Engineer: The target is a Spo0E-like sporulation regulatory protein from Jiangella: MLSHPLTAKIRRVDDTLRTLVERRGHSDDPADVLQATETIDHWLDERLALMKTRDGGTDLATSDRRR

The starting design is an 84-residue minibinder: MVRFEIEMKKENRDYVLFIAGKIAEDYAEVVDREVRSEEGSDRAIAIIIAKAELETGERIAEDLRRIFAYEIDKIEVYEEPAPQ

Folding the sequences together gives this model.
Amino acid sequence: MLSHPLTAKIRRVDDTLRTLVERRGHSDDPADVLQATETIDHWLDERLALMKTRDGGTDLATSDRRR
Amino acid sequence: MVRFEIEMKKENRDYVLFIAGKIAEDYAEVVDREVRSEEGSDRAIAIIIAKAELETGERIAEDLRRIFAYEIDKIEVYEEPAPQ
Repeated sequence: MLSHPLTAKIRRVDDTLRTLVERRGHSDDPADVLQATETIDHWLDERLALMKTRDGGTDLATSDRRR
Repeated sequence: MVRFEIEMKKENRDYVLFIAGKIAEDYAEVVDREVRSEEGSDRAIAIIIAKAELETGERIAEDLRRIFAYEIDKIEVYEEPAPQ
């Protein structure tokens, strides 16, 4: 079936995370490990933002949903 | 509540638990996490408990399998009774 457009974006983020996780796990250089860890944190935050938009259904359209 | 059991090599345990916890927190409140390993074994099990329905837990596991294609051996999701 057709996928939600944001689902495709989230899958690309997951693919990026997959690559970073693999690179971090195979690195012997502490600087590369640190860089990868910081980049992973960034993409985890982006992933959360995309999920909230997708699962909220109208976050972009209604942005006024306040708690 | 749901309980995730994630099997992997012991060397990956802190790394896997950190990321899996963050992914699970995107969906639900994580209320517990731990790592179990047997003496003499090079394998470990990361355990995460979250306030979610089983359906949501299955979505989390799907995401984790995609992200950790080679780092985890398997992930299982169980429904856990709410605390009394």

Where do they meet?

Analyst: On the target's helices, where nonpolar Leu17, Val21, Ile40, Leu44 and Met51 lie among charged residues such as Asp14, Arg18 and Arg47. The binder covers them with its two helices. Every effect described here rests on a structure prediction model's assessment of the interface, so structures and outcomes alike are computed, not measured.

Engineer: What happens with the binder edits tyrosine 15 to phenylalanine, in helix 1, and arginine 66 to tyrosine, in helix 2?

Analyst: A predicted gain, making this the current lead. Phe15 keeps the target's Val21 and Arg24 and adds Ile40. Arg66 pairs with target Asp14 but sits near the like-charged Arg11 and Arg47; Tyr66 instead packs against Asp14, Asp15 and Arg18 and hydrogen-bonds to Asp15. Binder Lys22 also gains a salt bridge to target Asp45. Better packing or reduced repulsion could be responsible.

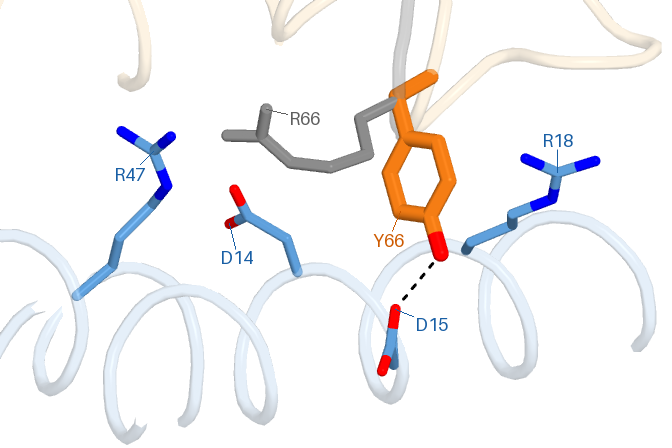
Arginine 66 to tyrosine, with the old side chain gray, the new one orange, and target Asp14, Asp15, Arg18 and Arg47 blue. Dashes in these pictures mark polar contacts in a single prediction; the discussion ignores those that don't recur across predictions.

Engineer: And tyrosine 27 to leucine, in helix 1, with tyrosine 66 to glutamate?

Analyst: A large predicted loss, with no reliable binding arrangement, so the lead stands. The edits remove the ring against target Met51 and the ring beside target Asp14 and Asp15. Those aspartates would plausibly repel glutamate, though either edit could be at fault.

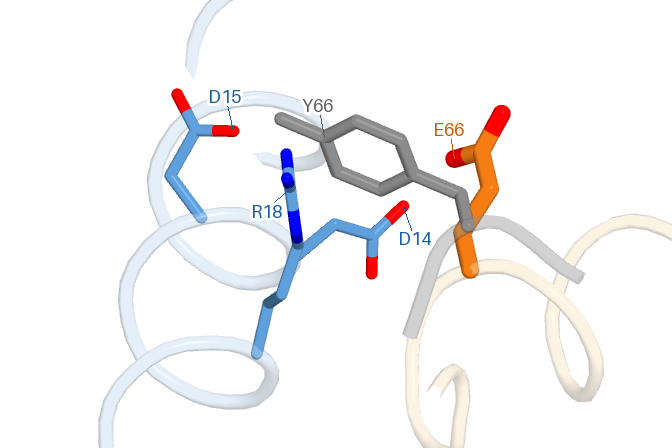
Tyrosine 66 to glutamate, with target Asp14, Asp15 and Arg18.

Engineer: What about lysine 22 to arginine and aspartate 26 to serine, both in helix 1?

Analyst: The modelled interface improves, and both carry forward. Arg22, like lysine, forms salt bridges with target Asp41 and Asp45 while lying against Leu44. The smaller Ser26 trades a salt bridge with target Arg47 for a hydrogen bond, keeping Met51 but losing Leu48. Binder Phe18 now reaches target Leu44, which may reflect a closer fit.

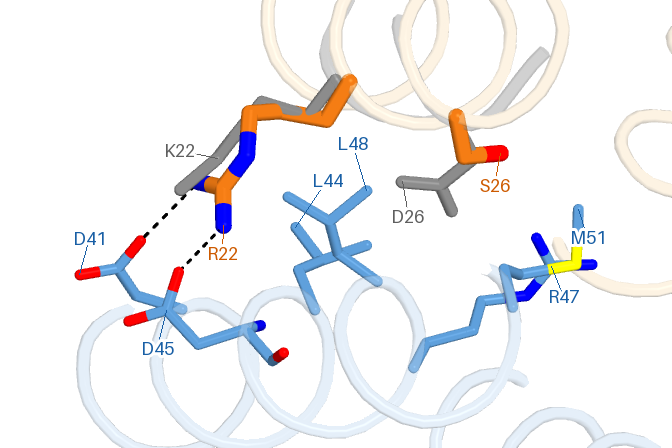
Lysine 22 to arginine and aspartate 26 to serine, with target Asp41, Leu44, Asp45, Arg47, Leu48 and Met51.

Engineer: Arginine 22 to tyrosine, with leucine 54 to lysine in helix 2?

Analyst: This is expected to be a much weaker binder, and it is dropped. No dependable complex emerges. Tyrosine cannot form Arg22's salt bridges, while Leu54 has no steady target contact, so a charge there might disturb the binder's own fold.

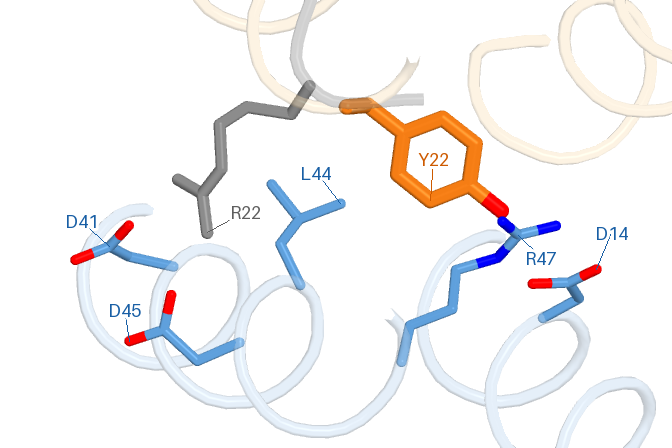
Arginine 22 to tyrosine, overlaid on the earlier pose, with target Asp41, Leu44 and Asp45.

Engineer: Arginine 22 to asparagine, with aspartate 63 to tyrosine in helix 2?

Analyst: The modelled interface deteriorates sharply, and the lead stays. The binder's placement becomes uncertain. Asparagine is short and neutral, and replacing Asp63 removes its salt bridge to target Arg47, so lost charge pairing on both helices is a likely cause.

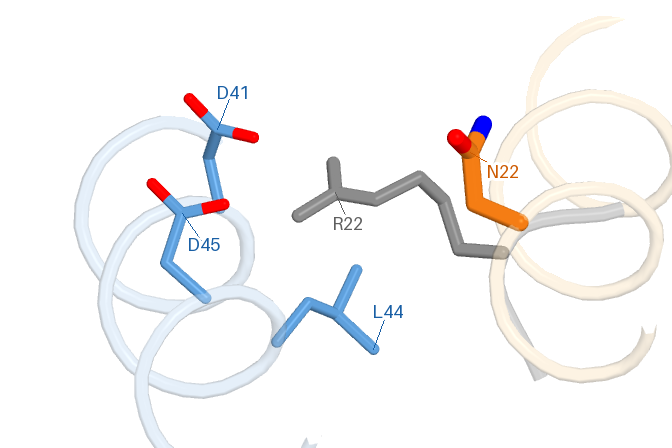
Arginine 22 to asparagine, overlaid on the earlier pose, with target Asp41, Leu44 and Asp45.

Engineer: How about phenylalanine 15 to tyrosine, arginine 22 to tryptophan, tyrosine 66 to arginine and isoleucine 67 to phenylalanine?

Analyst: A large predicted loss, without a trustworthy pose; none is kept. This variant undoes the first pair of edits, removes Arg22's charge, and puts a bulky ring where Ile67 fits against target Asp14 and Leu17. Their effects cannot be separated.

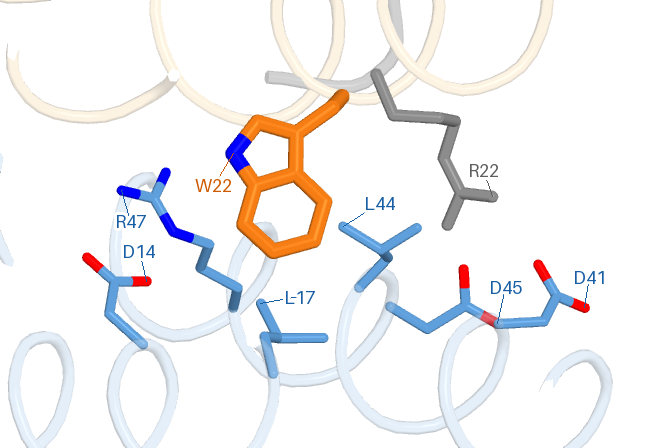
Arginine 22 to tryptophan, overlaid on the earlier pose, with target Asp41, Leu44 and Asp45.

Engineer: Phenylalanine 4 to leucine in strand 1, glutamate 25 to lysine in helix 1, and glutamate 79 to tyrosine in strand 4?

Analyst: The modelled interaction gets stronger, giving a new lead. None of these positions steadily touches the target, before or after. Elsewhere, binder Ile19 picks up packing against target Ile40, and Arg22 adds a hydrogen bond to the backbone of target Asp41, so the benefit may be indirect.

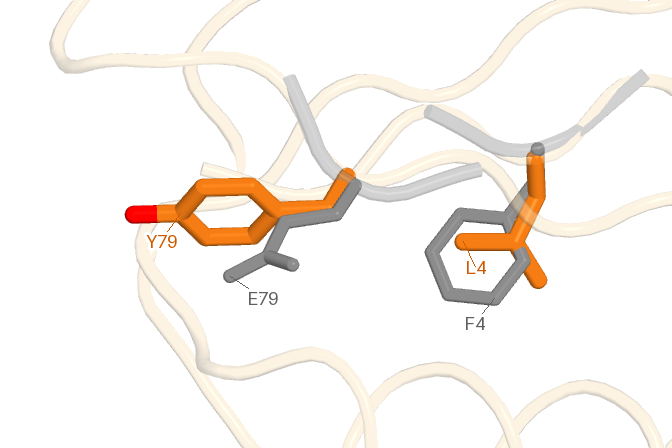
Phenylalanine 4 to leucine and glutamate 79 to tyrosine, with no target residue close enough to draw.

Engineer: Phenylalanine 15 to tyrosine, isoleucine 19 to arginine, arginine 22 to phenylalanine and isoleucine 67 to methionine?

Analyst: The modelled interaction gets far weaker, so the lead is unchanged. The binder finds no convincing position. Arg19 would bring charge to the target's nonpolar Ile40 and Leu44, while Phe22 would leave its Asp41 and Asp45 without their positive partner. Either mismatch could contribute, as could the other edits.

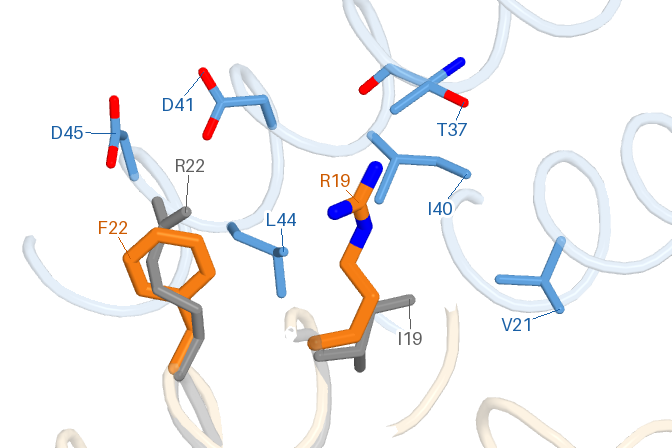
Arginine 22 to phenylalanine and isoleucine 19 to arginine, overlaid on the earlier pose, with target Ile40, Asp41, Leu44 and Asp45.

Engineer: What does aspartate 32 to isoleucine do alone, in strand 2?

Analyst: It brings a predicted gain and joins the current lead. Neither side chain has a steady target contact, so contacts do not explain it. Isoleucine generally suits strands better than aspartate and might support the fold.

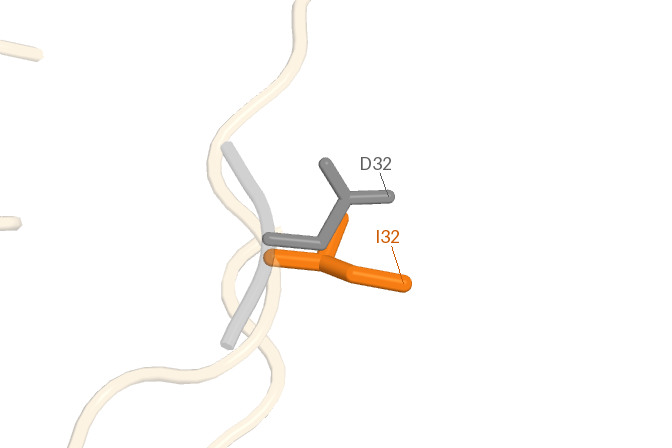
Aspartate 32 to isoleucine, with no target residue close enough to draw.

Engineer: Glutamate 11 to lysine and isoleucine 19 to methionine in helix 1, glutamate 53 to serine in a loop, and phenylalanine 68 to alanine in helix 2?

Analyst: This is expected to be a stronger binder, and all four carry forward. Yet packing shrinks: Met19 keeps target Leu44 but loses Ile40, and Ala68 only grazes target Val21, where the ring rested. Binder Tyr66 also stops packing against target Asp15, though their hydrogen bond remains. Positions 11 and 53 make no steady contact, leaving the gain unexplained.

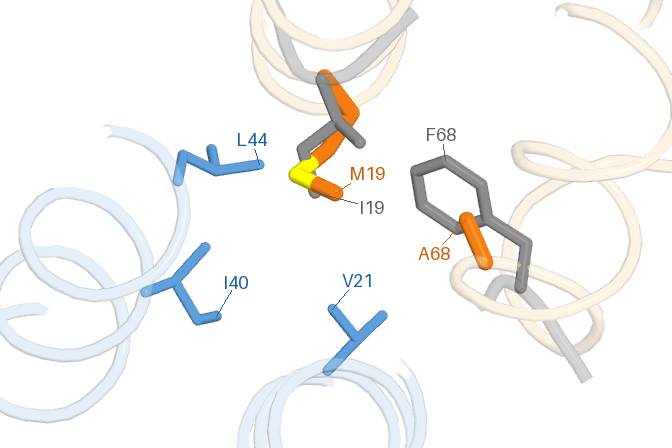
Isoleucine 19 to methionine and phenylalanine 68 to alanine, with target Val21, Ile40 and Leu44.

Engineer: Methionine 19 to leucine, with tyrosine 70 to isoleucine in helix 2?

Analyst: Essentially no predicted change, so the lead stays. Leu19 meets target Leu44 as methionine does. Tyr70 lies against target Gly25 and His26, whereas Ile70 meets Val21, Glu22 and His26, apparently an even trade.

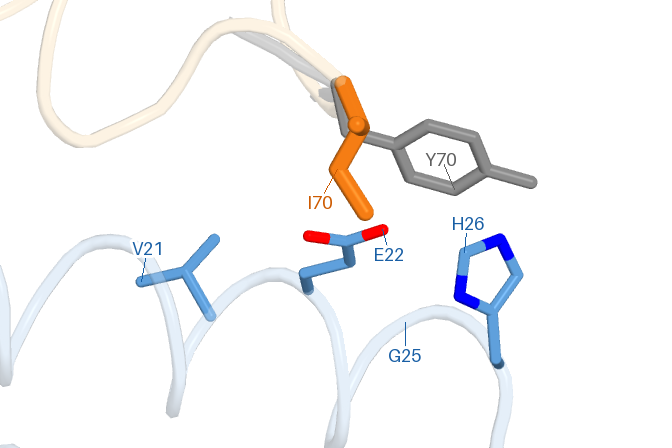
Tyrosine 70 to isoleucine, with target Val21, Glu22, Gly25 and His26.

Engineer: And tyrosine 70 to isoleucine by itself?

Analyst: The modelled interface holds about level, and the edit is not adopted. Ile70 keeps target Gly25 and exchanges His26 for Val21 and Glu22. This patch seems to accept either a ring or a branched nonpolar side chain.

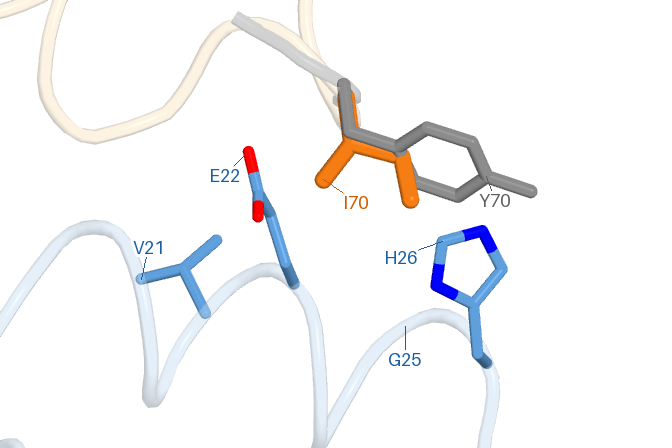
Tyrosine 70 to isoleucine, beside target Val21, Glu22, Gly25 and His26.

Engineer: What if tyrosine 70 to isoleucine comes with glutamate 55 to serine, also in helix 2?

Analyst: The prediction is again about the same, and neither is kept. Ile70 touches target Val21 and Glu22 as well as Gly25 and His26, while position 55 stays off the interface. Broader contact need not bring a predicted gain.

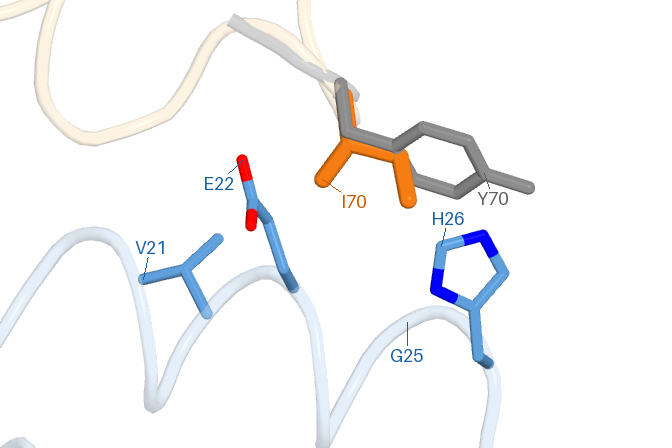
Tyrosine 70 to isoleucine, shown with target Val21, Glu22, Gly25 and His26.

Engineer: Arginine 22 to valine, tyrosine 66 to lysine, alanine 68 to tryptophan and tyrosine 70 to glutamine?

Analyst: A large predicted loss leaves the lead in place. No reliable pose remains. Valine cannot pair with target Asp41 and Asp45, both tyrosine rings leave the interface, and tryptophan may crowd target Val21. Any of these could matter.

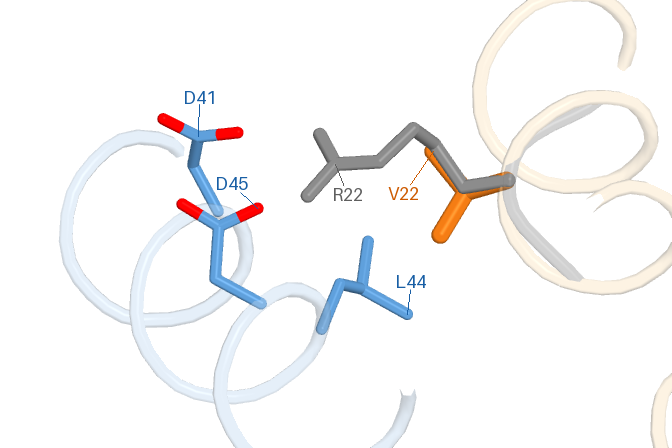
Arginine 22 to valine, overlaid on the earlier pose, with target Asp41, Leu44 and Asp45.

Engineer: Phenylalanine 15 to leucine, phenylalanine 18 to leucine and tyrosine 27 to proline in helix 1, with glutamate 71 to alanine in helix 2?

Analyst: The modelled interface deteriorates greatly, and the variant is set aside. The binder sits differently: position 15 moves from target Val21, Arg24 and Ile40 to Asp14 and Leu17, and position 18 from target Asp41 and Leu44 to Val21, Ile40 and Leu44. Pro27 loses target Met51, and Ala71 loses a glancing touch on target Val21 and Gly25. Smaller side chains and a helix-disrupting proline may undermine the original fit.

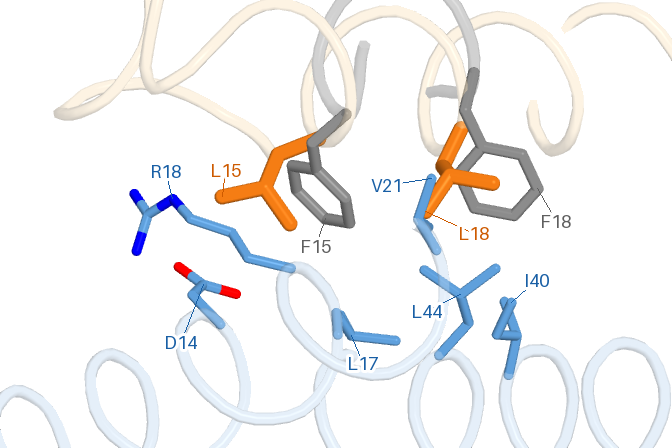
Phenylalanine 18 to leucine and phenylalanine 15 to leucine, with the old binder overlaid on the new pose, beside target Asp14, Leu17, Val21, Ile40 and Leu44.

Engineer: Aspartate 63 to leucine, isoleucine 67 to leucine and glutamate 71 to arginine?

Analyst: The modelled interaction gets much weaker, with no settled placement, so the lead stands. Leu63 gives up the salt bridge to target Arg47, Leu67 changes the shape facing target Asp14 and Leu17, and Arg71 adds positive charge near an arginine-rich target helix. No single cause is isolated.

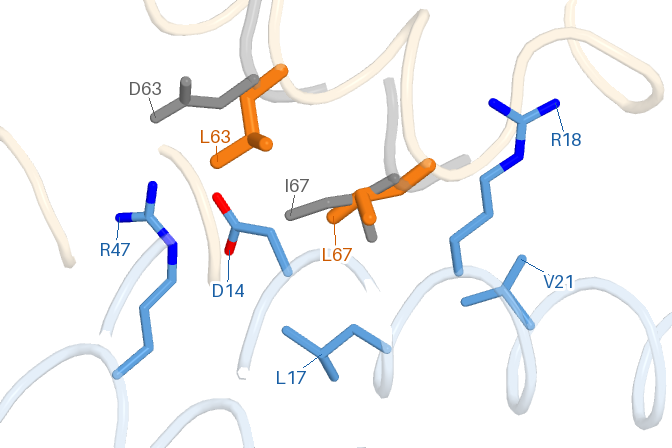
Isoleucine 67 to leucine and aspartate 63 to leucine, with target Asp14, Leu17, Arg18, Val21 and Arg47.

Engineer: Which design comes out best?

Analyst: The current lead, which has a confidently modelled interface and is expected to be a far stronger binder than the start: MVRLEIEMKKKNRDFVLFMAGRIAKSYAEVVIREVRSEEGSDRAIAIIIAKASLETGERIAEDLRYIAAYEIDKIEVYYEPAPQ

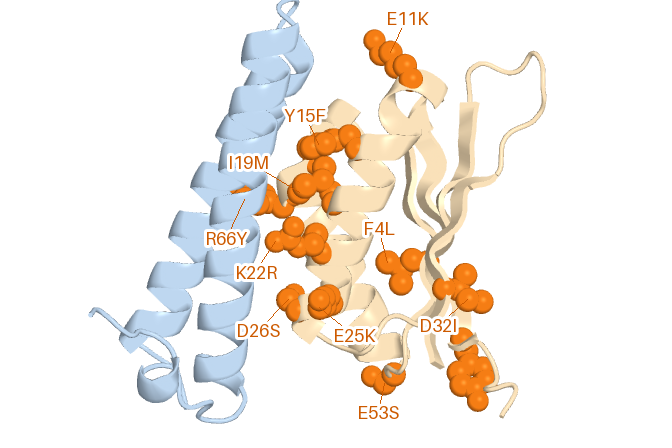
The final complex, with the target pale blue, the binder pale orange, and side chains that differ from the start as orange spheres.

Engineer: So what does this target want from a binder?

Analyst: On helix 1, the predictions favor nonpolar Phe15, Phe18 and Met19 across the target's Val21, Ile40 and Leu44, with a long, positive side chain at 22 for its Asp41 and Asp45. Small, polar Ser26 hydrogen-bonds to target Arg47, and aromatic Tyr27 covers target Met51.

On helix 2, they favor acidic Asp63 opposite target Arg47, despite the target's nearby Asp14; a neutral, hydrogen-bonding ring at 66 for target Asp15 and Arg18; and Ile67 against target Leu17. Position 70 accepts tyrosine or isoleucine, and 68 can be small.

They disfavor variants that neutralize 22 or 63, put charge at 19 or 66, or place proline in helix 1, though each of those edits appears only alongside others. The most consistent warning is at Arg22: every variant replacing it with a neutral residue shows a large predicted loss.